The target is an ABM domain-containing protein from Lactobacillales.

Target sequence: MIIVNAKFYIKEDKKSQFLKEIEGLISASKKDEGCLEYSLYESTDNQLEFVMIENWESQEAIEKHNTNPLLLAFAKNLSTYSSKKPVLQIAETK

Starting binder sequence: GLKKIDIEKLTYKQFKDLTDIVMKVPGKAKTQEEALEKFKAKAAELGYGEEVKDMTVKEFIKFQNGFVKFLLLFWDKAEEFEELAKQQ

Nothing here has been measured at the bench: the structures and the effects on binding are all computed predictions.

The first candidate makes three substitutions in the binder: Ile61→Lys, Asn65→Tyr and Val68→Leu. Following these, it is predicted to bind much more weakly than the starting design, which is kept. All three sit in helix 4, where Ile61 rests on target Glu63 and Thr67, Asn65 hydrogen-bonds to target Asn66 and the Glu63 backbone, and Val68 meets target Asn66 and Leu72. The variant cannot be placed reliably on the target. Added bulk may crowd this patch, but no single substitution can be blamed.

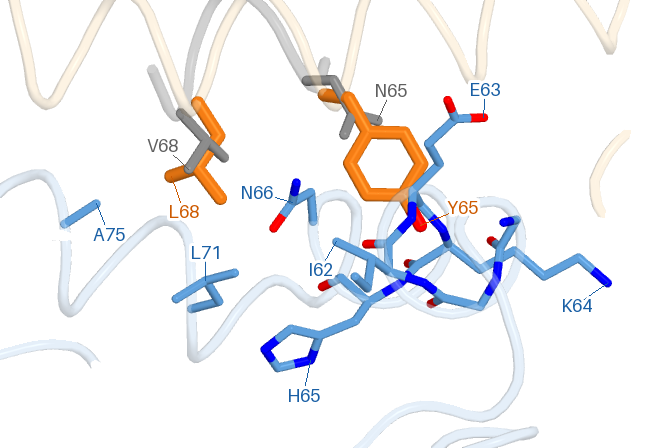
Asn65→Tyr and Val68→Leu are overlaid on the earlier pose near target Glu63, Asn66 and Leu71, with old side chains gray, new ones orange and target residues blue. Each close-up shows one of several predicted models, with close polar atoms joined by dashes; the text goes by what most predictions agree on, which may be fewer bonds.

The Phe67→Gln, Val68→Ala and Glu82→Trp variant shows far poorer predicted binding and is set aside. In the starting binder, Phe67 grazes target Leu72, Val68 lies against it, and Glu82 in helix 5 forms a salt bridge with target Lys76. Again no dependable binding position emerges. Lost hydrophobic cover and the lost charge pair are both plausible causes.

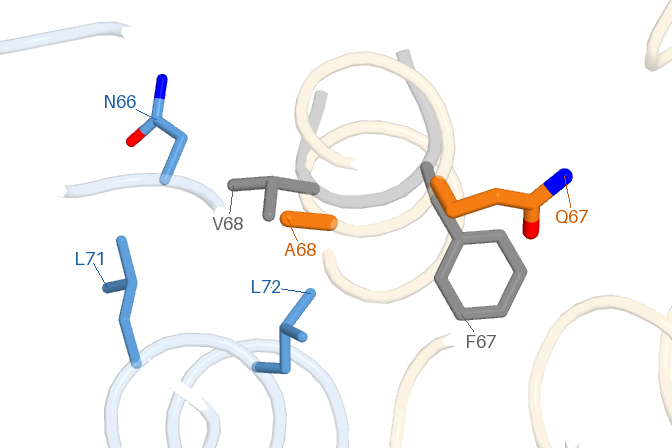
Val68→Ala and Phe67→Gln are overlaid on the earlier pose beside target Asn66, Leu71 and Leu72.

The binder is next modified through Val68→Leu alone, and its predicted affinity rises. Leucine keeps valine's contacts with target Asn66 and Leu72 and also reaches target Leu71. Fuller hydrophobic packing probably outweighs the packing lost between binder Gln32 and target Thr67. Leu68 is carried forward, and the first candidate's trouble now appears to involve its other substitutions.

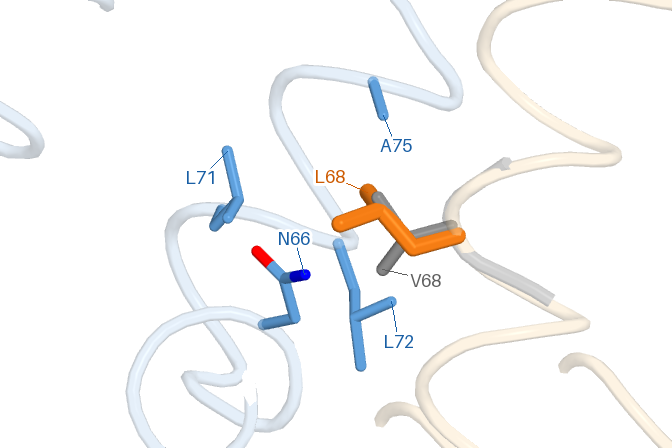
Val68→Leu is shown among target Asn66, Leu71, Leu72 and Ala75.

Following Leu71→Gln in its own helix 4, the binder is expected to bind more weakly than the best design so far. Leucine lies across target Ala75 and Lys76, whereas glutamine keeps only Ala75. Lysine has a long hydrocarbon stem beneath its charge, which likely suits a nonpolar neighbour. Leucine stays.

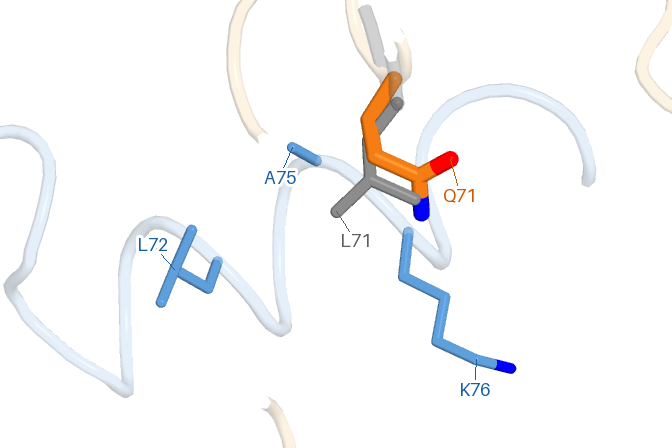
Binder Leu71→Gln appears with target Leu72, Ala75 and Lys76.

The candidate combining Pro26→Gln, Gln32→Tyr and Glu79→Lys shows much better computed binding. In helix 1, Gln26 meets target Pro69, where proline had no lasting contact. In helix 2, Tyr32 preserves the hydrogen bond to target Thr67, adds one to the target Lys64 backbone, and packs against both residues. In helix 5, Lys79 brushes target Ser79, while glutamate had no regular partner.

Elsewhere, target Lys76 gains a hydrogen bond from binder Thr19 and a salt bridge from binder Asp20. This candidate alone cannot divide the credit, and all three substitutions enter the best design so far.

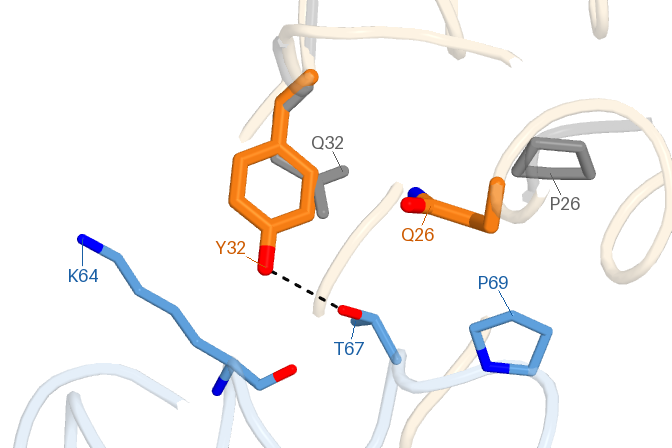
Gln32→Tyr and Pro26→Gln are shown with target Lys64, Thr67 and Pro69.

With Ile61→Pro as the modification, the binder's predicted affinity falls sharply. Isoleucine leans on target Glu63 and Thr67, and the proline variant has no trustworthy placement. Proline lacks the backbone NH used in helical hydrogen bonds, so it may disturb helix 4 as well as remove packing. Ile61 is retained.

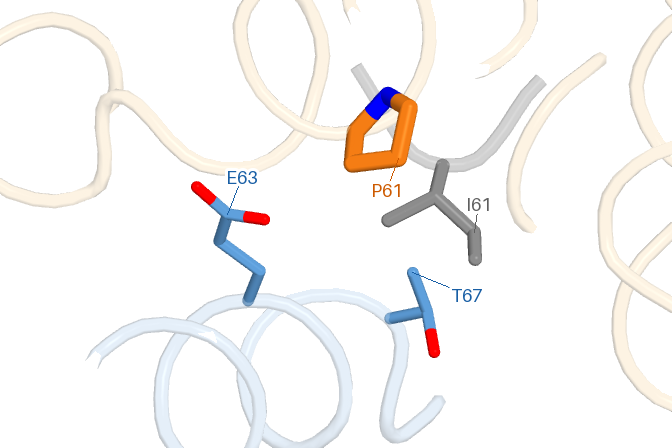
Ile61→Pro is drawn beside target Glu63 and Thr67.

Following Asn65→Ser, the binder is predicted to hold the target much more weakly. Serine still touches and hydrogen-bonds to target Asn66, but loses both the packing and the backbone hydrogen bond at target Glu63. The bond from binder Thr19 to target Lys76 also disappears. Asparagine's amide seems to span a gap that a short hydroxyl side chain cannot, and Asn65 stays.

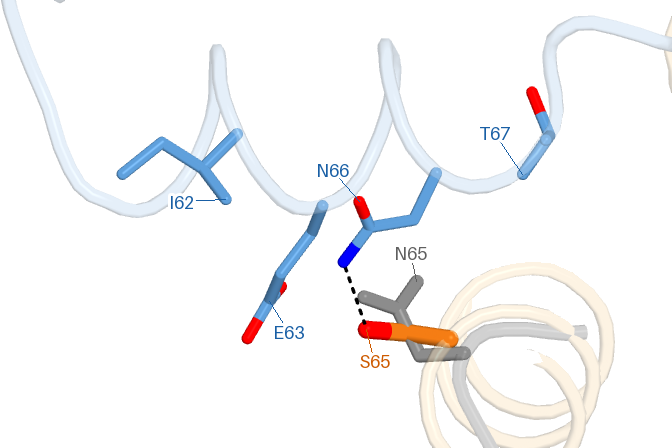
Asn65→Ser is shown near target Glu63, Asn66 and Thr67.

The Leu73→Glu variant shows better predicted binding. Leucine at this helix 4 position has no persistent target contact, and glutamate just reaches target Lys85. A negative charge near that lysine may help, although no salt bridge appears and so faint a contact explains little. Glu73 joins the best design so far.

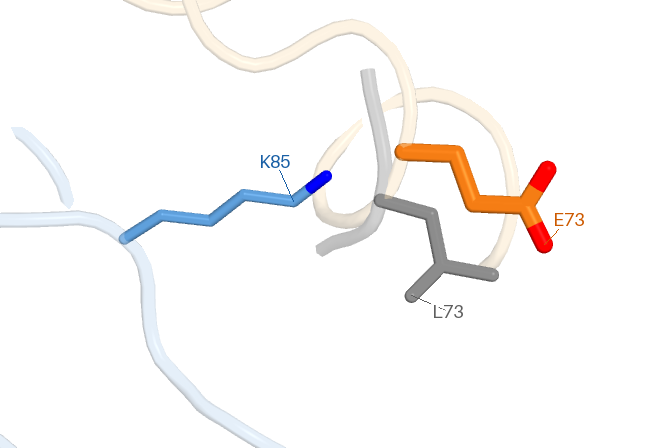
Leu73→Glu appears next to target Lys85.

The binder is then altered through Leu68→Glu, and its computed affinity drops steeply. Leucine nestles against target Asn66, Leu71 and Leu72, while the glutamate variant finds no convincing bound arrangement. Burying a carboxylate against leucines would strip away its water without offering an opposite charge, which probably accounts for the loss. Leu68 remains.

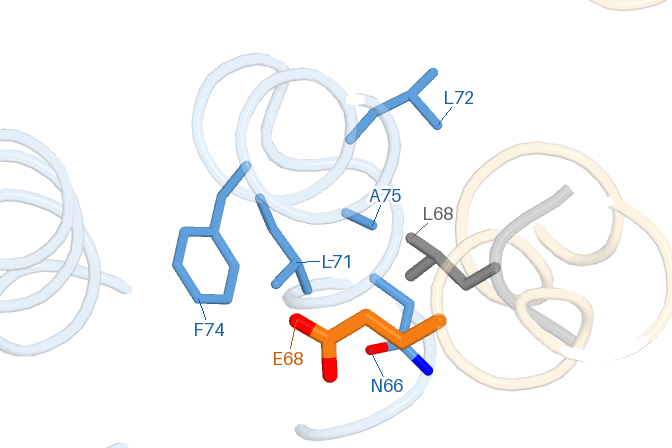
Leu68→Glu is overlaid on the earlier pose among target Asn66, Leu71, Leu72, Phe74 and Ala75.

Following Glu82→Ala, the binder is expected to bind more strongly. In the design being modified, Glu82 rests on target Thr80 and no longer makes its original salt bridge. Alanine only skims target Lys76, Ser79 and Thr80. These contacts do not clearly explain the gain, though shedding an unpaired charge at the interface edge could contribute. Ala82 is carried forward.

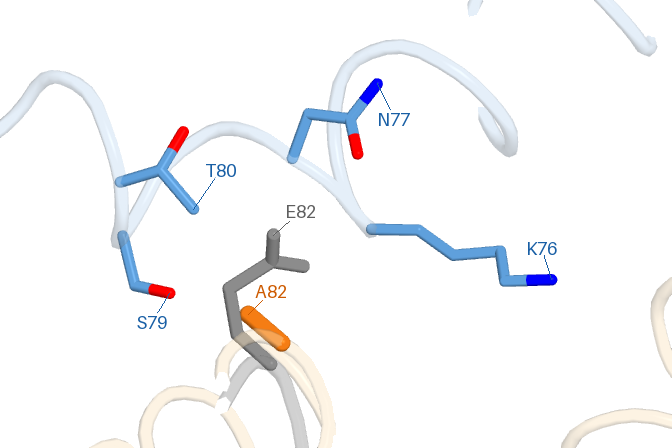
Glu82→Ala is shown with target Lys76, Ser79 and Thr80.

The Gln26→Pro variant, which restores the starting residue, shows far poorer modelled binding. Position 26 loses target Pro69, binder Thr19 loses its packing on target Leu72, and target Lys76 loses its hydrogen bond and salt bridge to binder Thr19 and Asp20. New contacts from binder Val22 to target Leu72 and from binder Leu72 to target Ala75 do not compensate. Proline may change how helix 1 lies on the target, suggesting that its earlier removal mattered. Gln26 is kept.

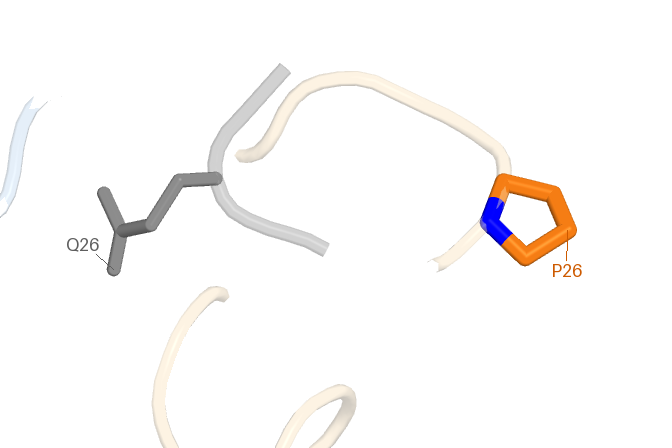
Gln26→Pro is shown with the old binder overlaid on the new pose and no target residue near enough to draw.

When the binder is modified through Lys79→Gln, its predicted affinity holds about steady. Both side chains lie against target Ser79, so this contact apparently needs no positive charge. The best design so far keeps Lys79.

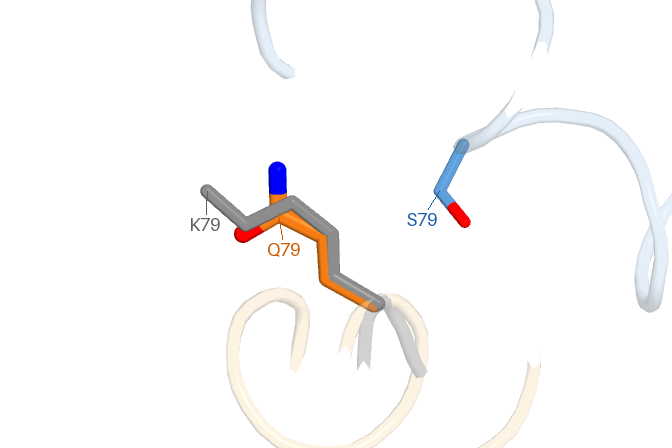
Lys79→Gln is drawn beside target Ser79.

Following Met23→Ser, Tyr32→Ala and Leu46→Ala, the binder is predicted to bind much more weakly. Methionine in helix 1 spreads over target Pro69, Leu72, Ala73 and Lys76, whereas serine only grazes Pro69 and Leu72. Ala32 gives up tyrosine's packing and hydrogen bonds at target Lys64 and Thr67, and binder Ile61 also loses its contacts. Position 46 in helix 2 engages the target in neither form, though it could affect the binder's fold. Trimming the large interface side chains is the likeliest cause, but the effects are not separated. None is adopted.

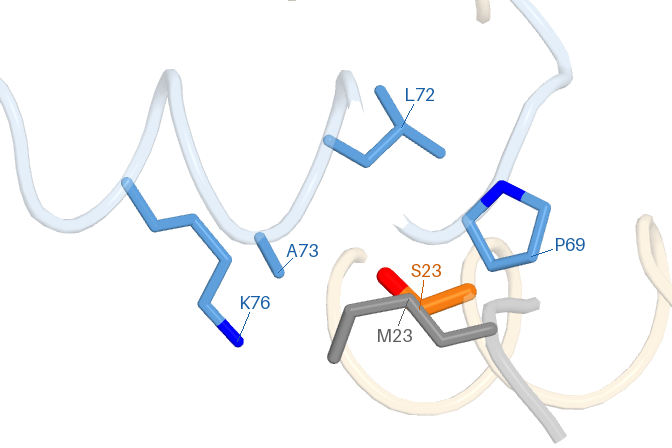
Met23→Ser appears with target Pro69, Leu72, Ala73 and Lys76.

The Gln64→Ala variant shows much poorer computed binding. Either residue at this helix 4 position touches target Thr67. Elsewhere, binder Gln26 gains a hydrogen bond to that threonine, while the backbone of binder Leu72 loses one to target Lys85. This hints at a shift in how the binder sits, but hardly explains so large a drop. Gln64 stays.

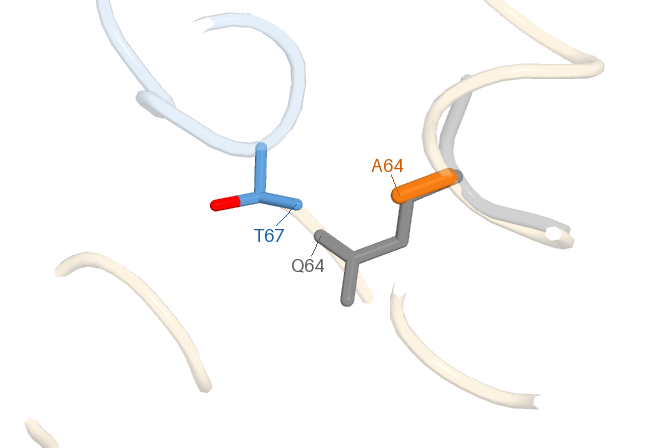
Gln64→Ala is shown against target Thr67.

With Glu73→Gln, the binder's expected affinity is essentially level. Glutamine brushes target Lys85 just as glutamate does. The earlier gain here may therefore owe more to replacing leucine with a polar residue than to charge attraction. Glu73 is retained.

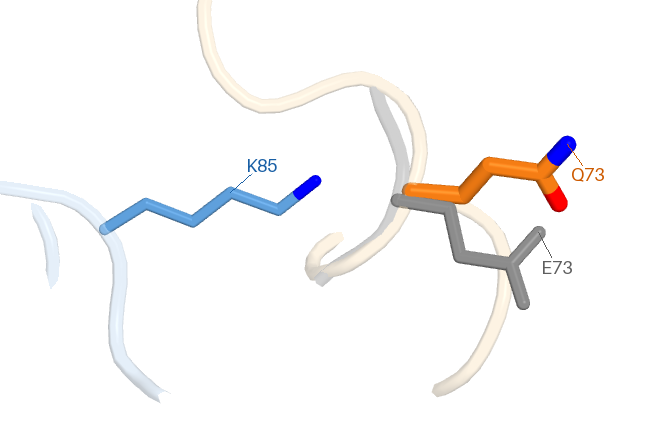
Glu73→Gln is drawn near target Lys85.

Following Lys16→Trp in helix 1, the binder is predicted to bind about as strongly as before. Tryptophan settles against target Lys76, which the original lysine scarcely reaches, and binder Val22 picks up target Leu72. However, binder Phe15 loses its contact with target Lys76, so one aromatic ring may simply be standing in for another. Lys16 stays.

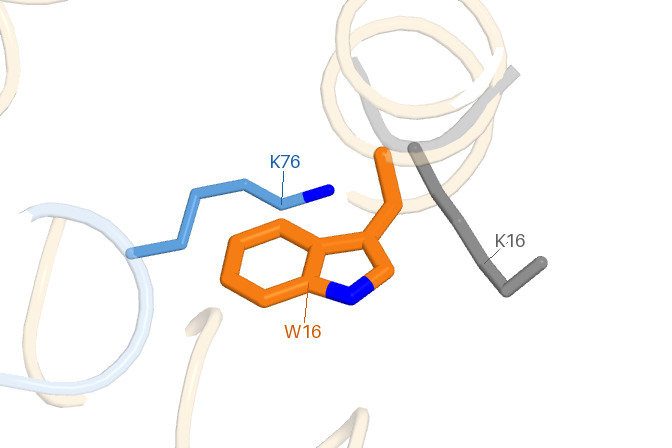
Lys16→Trp appears beside target Lys76.

The Gln64→Met variant shows far poorer predicted binding. Methionine still meets target Thr67, binder Leu72 gains target Ala75, and the binder Glu73 backbone gains a hydrogen bond to target Lys85. In helix 1, however, Phe15 leaves target Lys76, and Thr19 loses both its hydrogen bond to that lysine and its packing on target Leu72. Methionine is close to glutamine in size, so the amide may help seat the binder in a way its direct contact does not reveal. Gln64 is kept.

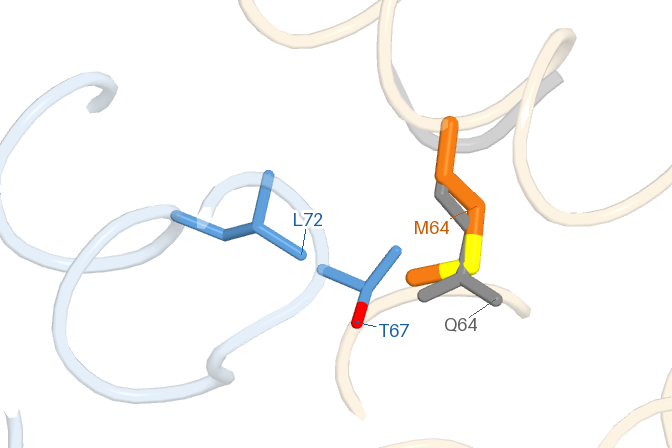
Gln64→Met is shown with target Thr67 and Leu72.

The binder is modified through Gln64→Asn, Glu73→Arg and Ala82→Gly together, and its modelled affinity falls a long way. Local contacts change little: Asn64 rests on target Thr67, Arg73 grazes target Lys85, and Gly82 skims target Lys76 and Thr80 but no longer Ser79. Further off, binder Met23 loses target Lys76, and binder Tyr32 loses its hydrogen bond to the target Lys64 backbone. A shorter amide, a positive charge near lysine and a helix-loosening glycine could each contribute. None is carried forward.

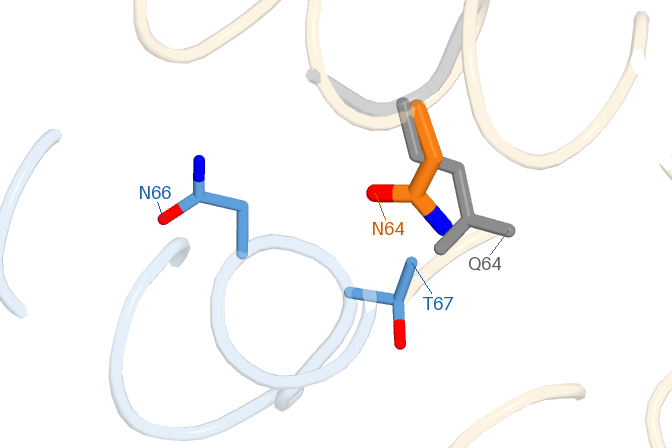
Gln64→Asn is drawn near target Asn66 and Thr67.

The best design overall carries Pro26→Gln, Gln32→Tyr, Val68→Leu, Leu73→Glu, Glu79→Lys and Glu82→Ala. It is predicted to bind far better than the starting design, with a confidently modelled interface.

Final binder sequence: GLKKIDIEKLTYKQFKDLTDIVMKVQGKAKTYEEALEKFKAKAAELGYGEEVKDMTVKEFIKFQNGFLKFLLEFWDKAKEFAELAKQQ

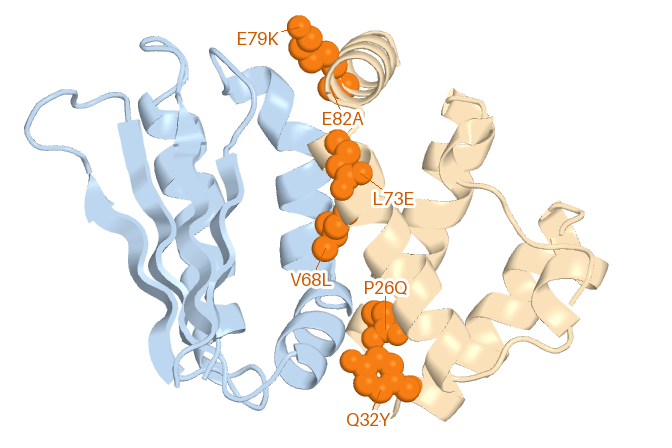
The whole final complex is shown with the target pale blue, the binder pale orange and the side chains that differ from the start as orange spheres.

Against this target, the predictions favor a hydrophobic centre bordered by well-placed polar groups. The centre uses leucine at binder position 68 to reach target Leu71 and Leu72, and leucine at binder position 71 to cover target Ala75 and Lys76. Binder Met23 extends this packing, although it is changed only alongside other residues. Binder Trp75 lies along the target stretch from Leu78 to Pro86, but is never varied.

Around target Glu63 to Thr67, the favored binder residues are Ile61 for packing, Asn65 for its bridging hydrogen bonds, and Gln64, which neither alanine nor methionine can replace. Binder Tyr32 offers both a ring and hydrogen bonds there, with support only from combined substitutions. In helix 1, Gln26 is favored, and accompanies the polar contacts from binder Thr19 and Asp20 to target Lys76.

The binder's edges allow more choice: glutamate or glutamine at 73, lysine or glutamine at 79, and lysine or tryptophan at 16, with alanine preferred to glutamate at 82. The predictions argue against proline at 26 or 61, a negative charge at 68, a polar replacement such as glutamine at 71, and shortened side chains at 64 or 65.